# Editing a nanobody against a blue copper protein

The target was a blue (type 1) copper domain-containing protein from Pseudomonadota.

Target sequence: MKTIKSLLLVLGLSPMLVWAAGSMEGHASPASASKSAAGQPGKPAKVSRTVNVTMSDTMRFAPDSIQVKRGETVRFVVRNVGKVEHEMVIGTAAELKEHAQMMRSMPDAKHPTPNQITLAPGKQGTLVWQFDGPGTVEFACLVPGHFEAGMVGKVAVK

Starting nanobody, numbered sequentially rather than by an antibody scheme: QVQLVETGGGLVQAGGSLRLSCAASGNTSRITIMGWYRQAPGKQRELVAAIARSGFEAYADSVQGRFTISRDNAKNAVYLQMNSLTPEDTAVYFCNAAEFSEENPFEPTNYWGQGTQVTVSS

This is the structural model for those sequences.
């Protein structure tokens, strides 16, 4: 596992909405650990399409079902249209369950990872992901209460 | 049912390093998360780092970048590499293991070791 905080250089641009890893500190860990069946961080130069995703206080993503091709790199443009914090975390069902368990057991822990974006109300950011294998990948908001309320989406990888 | 034994604590100078180890024994099949907490005199116990069976890691802000947690699932062991230590890291370090049941999938049952003292001198 790695923790990434956006610190690169965010760089002096002004419409900084590039990422909202939510905070000022932009933690970044080098990606590493084991490969995930959910895929891996995508390279912006390899993006084949952009998908707009909204997160709302109804505890839902729109869309909550997406189909991609094996090997496809997608740029997700994610907007939090609600009044509370939301996040989009990509993973297998097992990975998301473990991540959710970690958050509830250790609410003060930081775990910046390249597979998620956390957004304050009204903010927007991007998440670029490569889907390597066939199967079903999920995405979820793991904020306590939100995952339990069904804030989950699916990506079918053909 | 689950017993945790810590090793590796001791005295070290500021700027130095230590590696803590914790081995779990007993009925470990439902242990999902293992980690380290610490308690300095007069303070509440606080999280240091945790790692899930899949390898997903989490850290307290105060140790991010200096400490690295790792896990050997075959040995049911967790390790904490502590670098760039400062006197503020002085504490008793406790190993923790958490298991989750189907009935309470987000409420852990926690097991704790007896703790190992880490003292960082200036």
């Amino acid at each position: 596992m790695k923790t990434i905080k956006s610190l690169l250089l965010v760089l002096g641009l002004s419409p900084m909405l590039v990422w909202a890893a939510g905070s000022m500190e932009g933690h970044a860990s080098p990606a590493s650990a084991s490969k995930s069946a959910a895929g891996q961080p995508g390279k912006p130069a390899k993006v084949s399409r952009t998908v707009n995703v909204t997160m709302s206080d109804t505890m839902r993503f729109a869309p909550d079902s997406i189909q991609v091709k094996r090997g496809e790199t997608v740029r997700f443009v994610v907007r939090n249209v609600g009044k509370v914090e939301h996040e989009m975390v990509i993973g297998t069902a097992a990975e998301l369950k473990e991540h959710a368990q970690m958050m509830r057991s250790m609410p003060d822990a930081k775990h910046p990872t390249p597979n998620q974006i956390t957004l304050a109300p009204g903010k927007q950011g991007t998440l670029v992901w490569q889907f390597d294998g066939p199967g079903t990948v999920e995405f979820a908001c793991l904020v306590p209460g939100h995952f339990e309320a069904g804030m989950v989406g699916k990506v079918a990888v053909k | 049912q689950v017993q945790l034994v810590e090793t590796g604590g001791g005295l070290v100078q500021a700027g130095g390093s230590l590696r803590l180890s914790c081995a779990a024994s007993g009925n470990t099949s439902r242990i999902t998360i293992m980690g380290w907490y610490r308690q300095a005199p007069g303070k509440q116990r606080e999280l240091v780092a945790a790692i899930a069976r899949s390898g997903f890691e989490a850290y307290a802000d105060s140790v991010q970048g200096r400490f690295t947690i790792s896990r050997d699932n075959a040995k049911n062991a967790v390790y904490l590499q502590m670098n760039s230590l400062t006197p503020e890291d002085t504490a008793v370090y406790f190993c923790n293991a958490a298991e989750f049941s189907e009935e309470n999938p987000f409420e852990p049952t926690n097991y704790w070791g007896q703790g190992t003292q880490v003292t960082v001198s200036s």

The structures and binding outcomes described here were all predicted by computation, not measured.

## CDR2 and the helix around target E98

The first edit was S54A in CDR2, where serine hydrogen-bonded to target E98 through both its backbone and its side chain. The variant was predicted to outperform the starting design and became the parent. Alanine kept the backbone bond, while the binder shifted and its I33 lost contact with target M106. The hydroxyl was evidently dispensable, perhaps because an exposed hydrogen bond gains little over bonding to water.

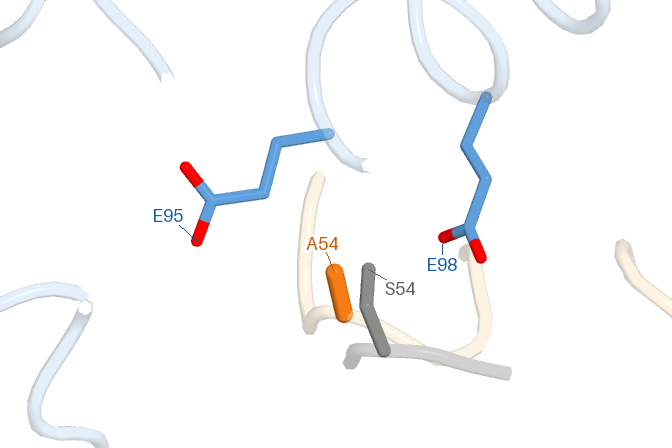
S54A near target E95 and E98, with the old side chain in gray, the new one in orange and target residues in blue. Each close-up shows one of several predicted models, with close polar atoms joined by dashes; the text counts only contacts that most of the models share.

F56V replaced a CDR2 ring that lay against target H99, M102, H111 and T113. Predicted affinity rose above the parent's, and the edit was carried forward. Valine kept H99 and M102, gave up the other two and reached target E95, which binder A54 now also touched in a shifted pose. The smaller side chain probably let CDR2 settle better against the helix.

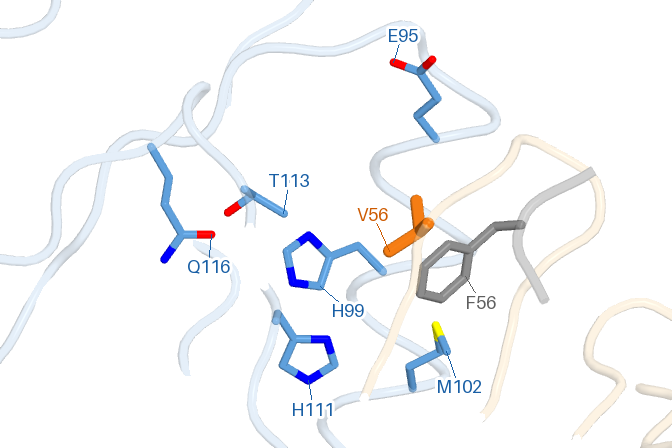
F56V with target E95, H99, M102, H111 and T113.

## The loops facing target Q101 and S105

A98Q changed a CDR3 alanine that had no consistent contact with the target. The modelled complex became more stable, so the new parent carried S54A, F56V and A98Q. Glutamine hydrogen-bonded to target S105. Its length and amide tip apparently let it reach a polar partner that alanine could not.

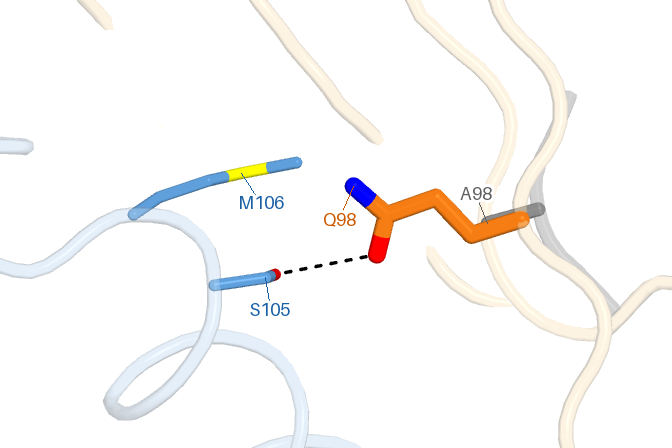
A98Q beside target S105 and M106.

In CDR1, T32S removed a methyl group from a threonine resting on target E98. Modelling suggested that the binder retained its affinity, and the parent was kept. Serine hydrogen-bonded to target Q101, while binder R53 lost its backbone bond to target E98. The gain and losses may have cancelled.

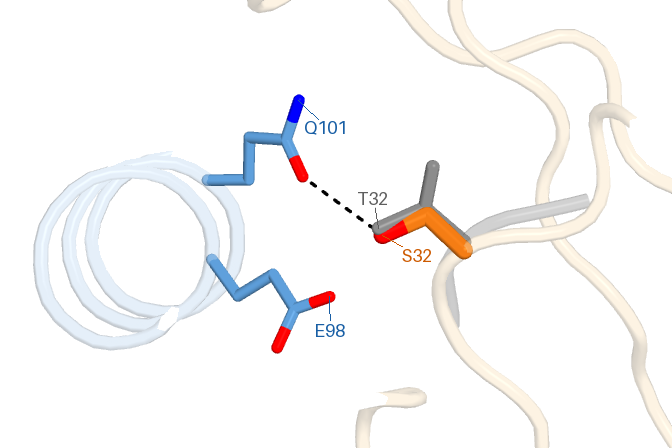
T32S with target E98 and Q101.

## Rim and centre of the helical face

A54N enlarged the CDR2 alanine that touched target A94 and E95 and made a backbone hydrogen bond to E98. The variant was predicted to fall far short of the parent and was dropped.

Asparagine kept that bond and added one to the backbone of target E95. The pose shifted, and salt bridges formed from binder R53 to target E98 and from binder D61 to target K110. However, position 54 left target A94, binder A52 and the R53 backbone let go of target E98, and binder V56 left target E95. I suspect the larger side chain disturbed a close fit that the new polar contacts could not replace.

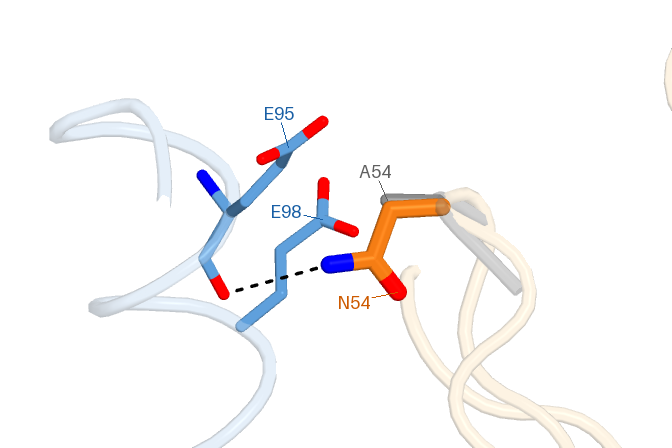
A54N near target E95 and E98, with the parent laid onto the new pose.

P108Y replaced a CDR3 proline that only grazed target S105. Predicted affinity stayed about level, and the edit was not adopted. Tyrosine made fuller contact with S105, but a ring leaning on a small polar residue probably buried little useful surface.

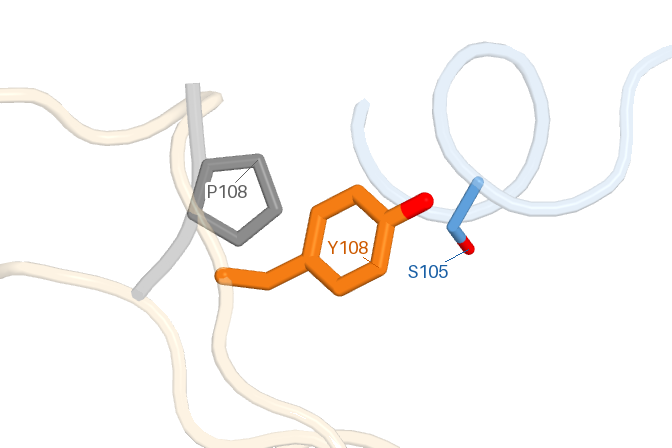
P108Y beside target S105.

T32D put a carboxylate in place of the CDR1 threonine that lay against target E98. The computed complex was less stable, and the parent stood. Aspartate merely brushed target Q101. Binder A54 lost target A94, binder F106 lost target A100, and binder P105 lost its backbone bond to target Q101. Since neutral serine had been tolerated, repulsion from target E98 was a plausible cause.

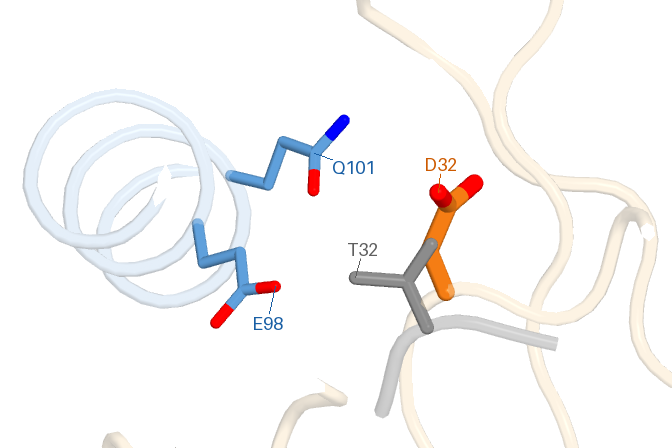
T32D with target E98 and Q101.

F106L altered the CDR3 ring that spanned target A100, Q101, R104, F147 and E148. Modelling suggested a loss of affinity, so phenylalanine stayed. Leucine touched only R104. Although hydrophobic, it seemed to lack the broad, flat surface needed to cover both helical segments.

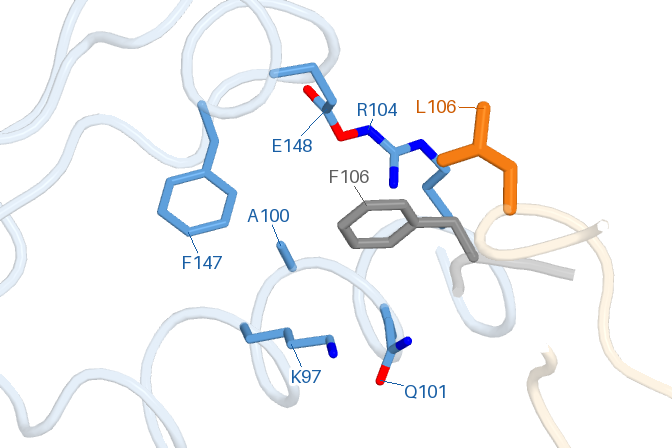
F106L among target A100, Q101, R104, F147 and E148.

A50W introduced the largest side chain where a CDR2 alanine met target M106. The variant was predicted to perform far below the parent and was discarded. No reliable binding arrangement emerged, so its contacts could not be read. Most likely there was no room for an indole where a methyl group already reached the target.

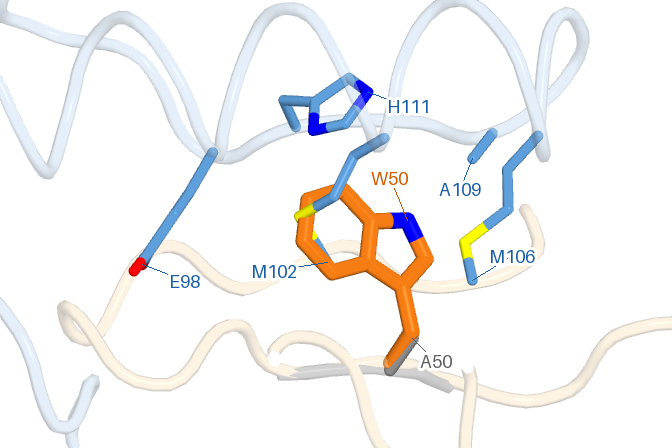
A50W near target M102, M106, A109 and H111, with the variant laid onto the parent's pose.

## The target's R104 patch and K110–P112 loop

F106D exchanged the CDR3 ring, with its contacts on target R104 and the surrounding patch, for a short acid. Predicted affinity sank far below the parent's, and the edit was rejected. Aspartate formed a salt bridge with R104 but lost the ring's other partners, and in the shifted pose binder A54 left target A94. An exposed ion pair was apparently a poor substitute for the surface the ring had buried.

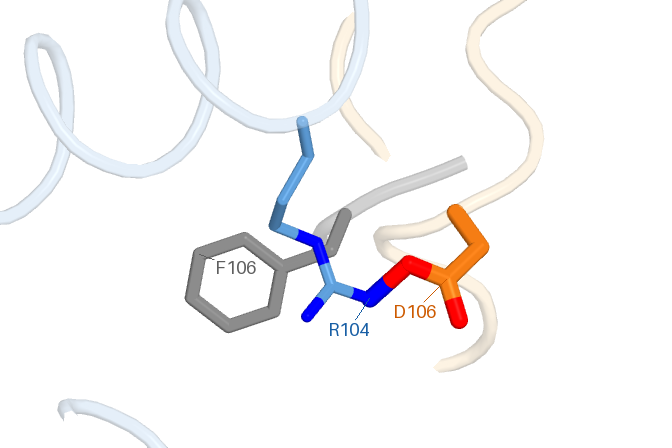
F106D beside target R104, with the parent laid onto the new pose.

F106E placed a longer acid at the same site, where the ring had reached from target A100 to E148. The modelled complex was less stable than the parent's, and this edit was also left behind. Glutamate hardly reached target R104, and binder P105 lost its backbone bond to target Q101. Lost packing again seemed responsible, though the contacts did not explain why aspartate had fared worse.

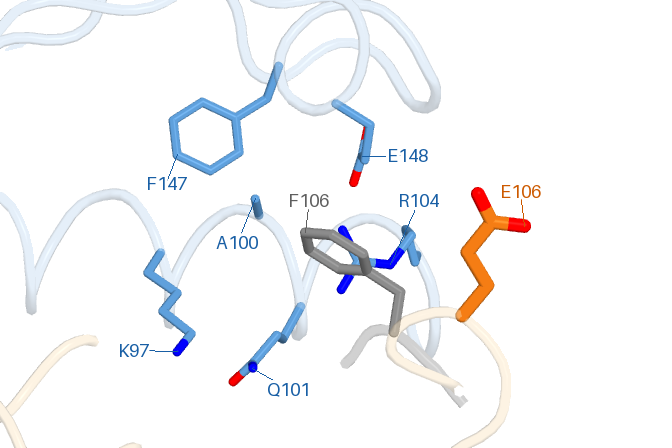
F106E among target A100, Q101, R104, F147 and E148.

F106I put a branched hydrocarbon in place of the ring on the target's R104 patch. Modelling suggested that the binder lost affinity, and the parent was retained. Like leucine, isoleucine held only R104, which argued that shape mattered here as well as hydrophobicity.

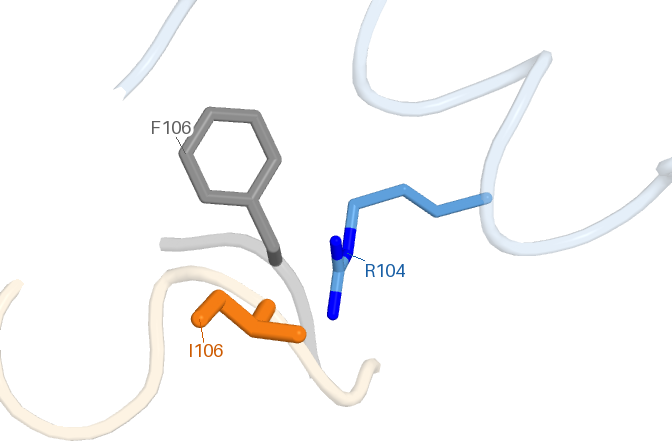
F106I beside target R104, with the parent laid onto the new pose.

In CDR2, E57Y changed a residue whose backbone hydrogen-bonded to target H111. The variant was predicted to match the parent and was not taken forward. The pose moved and that bond disappeared, with tyrosine lying instead against target P30 and P112. Binder V56 gained target E98, but binder R53 lost its backbone bond there and binder Y59 lost target P112. Aromatic rings sit well on prolines, yet this looked like an even trade.

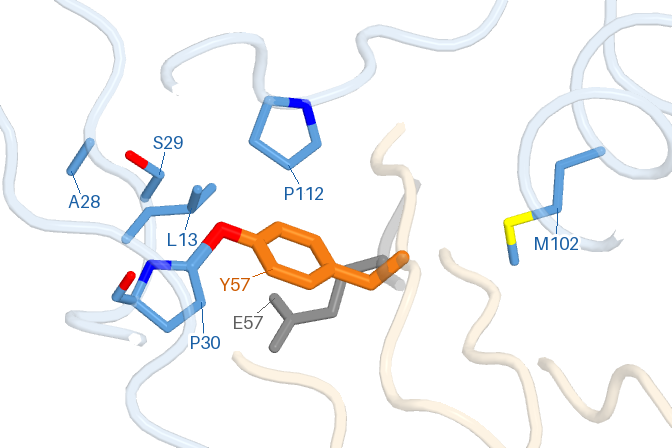
E57Y near target P30, M102 and P112, with the parent laid onto the new pose.

F106V substituted a compact hydrophobic side chain for the CDR3 ring touching target R104, F147 and their neighbours. Predicted affinity dropped, leaving the parent in place. The binder shifted and valine contacted only R104, presumably being too short to span the patch.

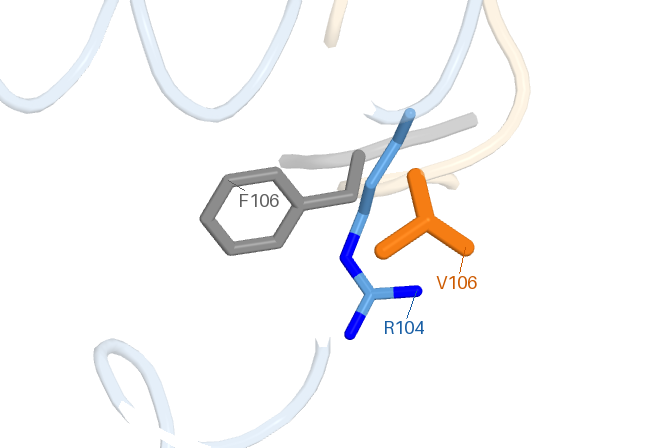
F106V beside target R104, with the parent laid onto the new pose.

Y59H changed a CDR2 tyrosine that rested on target P112 and made a backbone-to-backbone hydrogen bond with target K110. The computed complex was about equally stable, so tyrosine stayed. Histidine preserved both interactions and added packing on K110. Binder A58 gained target H111, while binder R53 and E57 lost their backbone bonds to target E98 and H111, respectively. Either ring seemed adequate, as might be expected where the hydrogen bond came from the main chain.

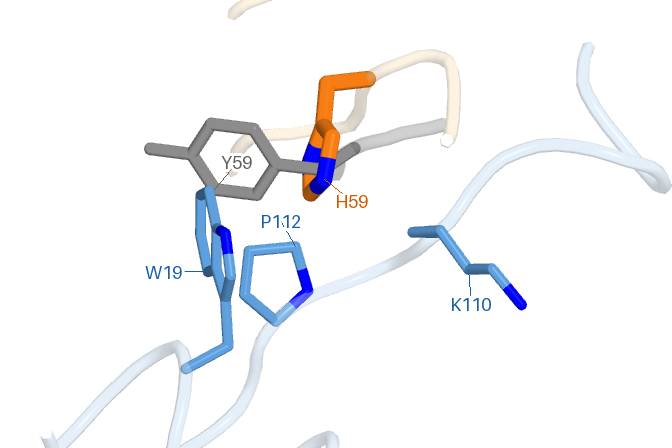
Y59H with target K110 and P112.

F106Q offered a neutral amide in place of the ring covering the target's R104 patch. Modelling suggested weaker binding, and the edit was set aside. Glutamine also touched only R104. Hydrophobic, acidic and neutral polar replacements had all lost the wider patch, pointing to the ring's size and flatness as the useful features.

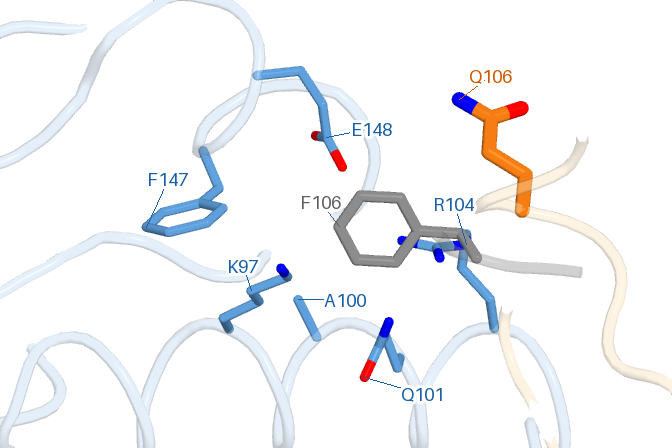
F106Q among target A100, Q101, R104, F147 and E148.

## The surface around target E98 and M102

A52Y put an aromatic side chain where a CDR2 alanine sat against target E98. The variant was predicted to underperform the parent by a wide margin and was dropped. It gave no dependable model of the complex. As at position 50, the probable explanation was too much bulk at a point of close approach.

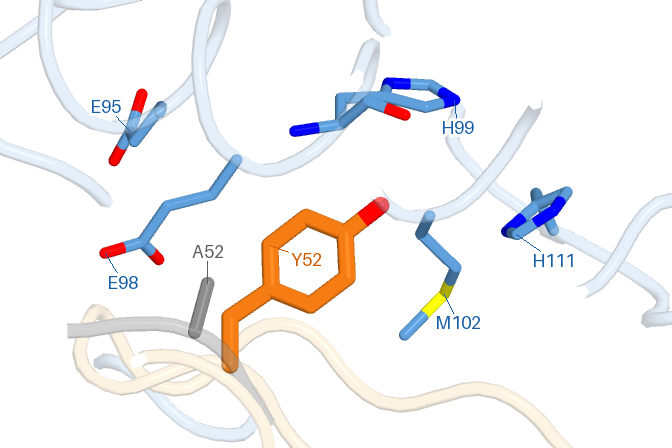
A52Y among target E95, E98, H99, M102 and H111.

I33F enlarged the CDR1 isoleucine lying on target Q101 and M102. Predicted affinity fell below the parent's, and isoleucine was kept. Phenylalanine held both contacts and added target M106, but the pose shifted. Binder V56 lost target M102, binder Q98 lost its hydrogen bond to target S105, and binder F106 lost target A100. The ring seemed to gain its own contact at the expense of all three loops' shared fit.

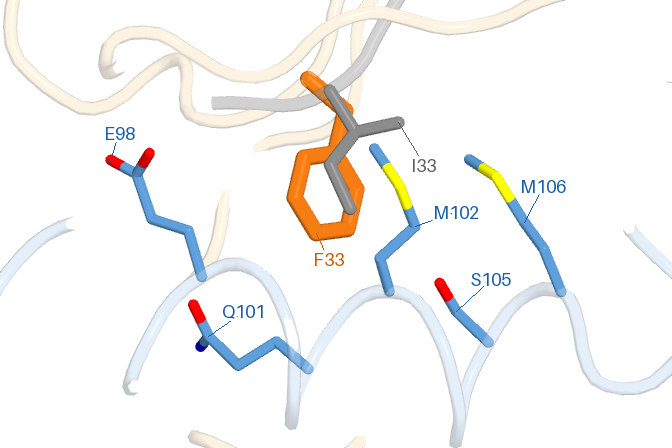
I33F with target Q101, M102, S105 and M106.

## What this target wants from a binder

The best design carried S54A, F56V and A98Q. It was predicted to bind far better than the starting nanobody, although confidence in its modelled interface was only moderate.

Final sequence: QVQLVETGGGLVQAGGSLRLSCAASGNTSRITIMGWYRQAPGKQRELVAAIARAGVEAYADSVQGRFTISRDNAKNAVYLQMNSLTPEDTAVYFCNAQEFSEENPFEPTNYWGQGTQVTVSS

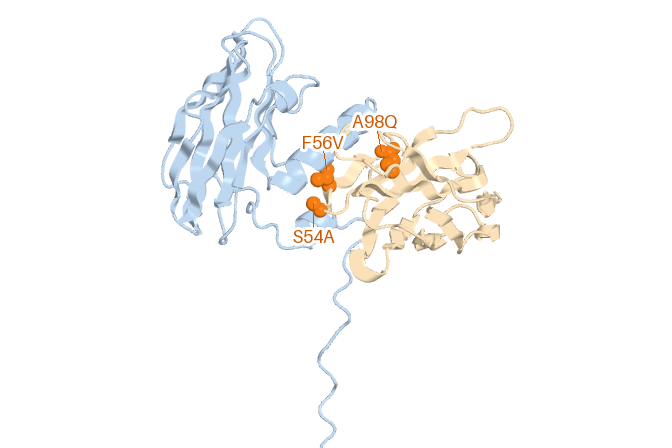
The whole final complex, with the target in pale blue, the binder in pale orange and side chains that differ from the start as orange spheres.

The predictions favored a close fit along the target helix from A94 to S105. On the binder, that meant alanines at 50, 52 and 54 against target M106, E98 and A94/E95, respectively, with the moderately sized hydrophobic residues I33 and V56 on target M102.

In CDR3, they favored glutamine at 98 to reach target S105, and phenylalanine at 106 to span target A100, Q101, R104, F147 and E148. No replacement tried at 106 matched it, though other aromatics were untested.

Backbone hydrogen bonds supported the modelled pose, running from binder R53 and A54 to target E98, E57 to target H111, Y59 to target K110, and P105 to target Q101. Binder positions 57, 59 and 108 tolerated the substitutions tried, and 32 accepted either small hydroxyl residue.

The predictions argued against bulky rings at binder positions 33, 50 and 52, asparagine at 54, aspartate at 32 beside target E98, and giving up the ring at 106, even for a salt bridge. New contacts were favored only when the surrounding fit survived.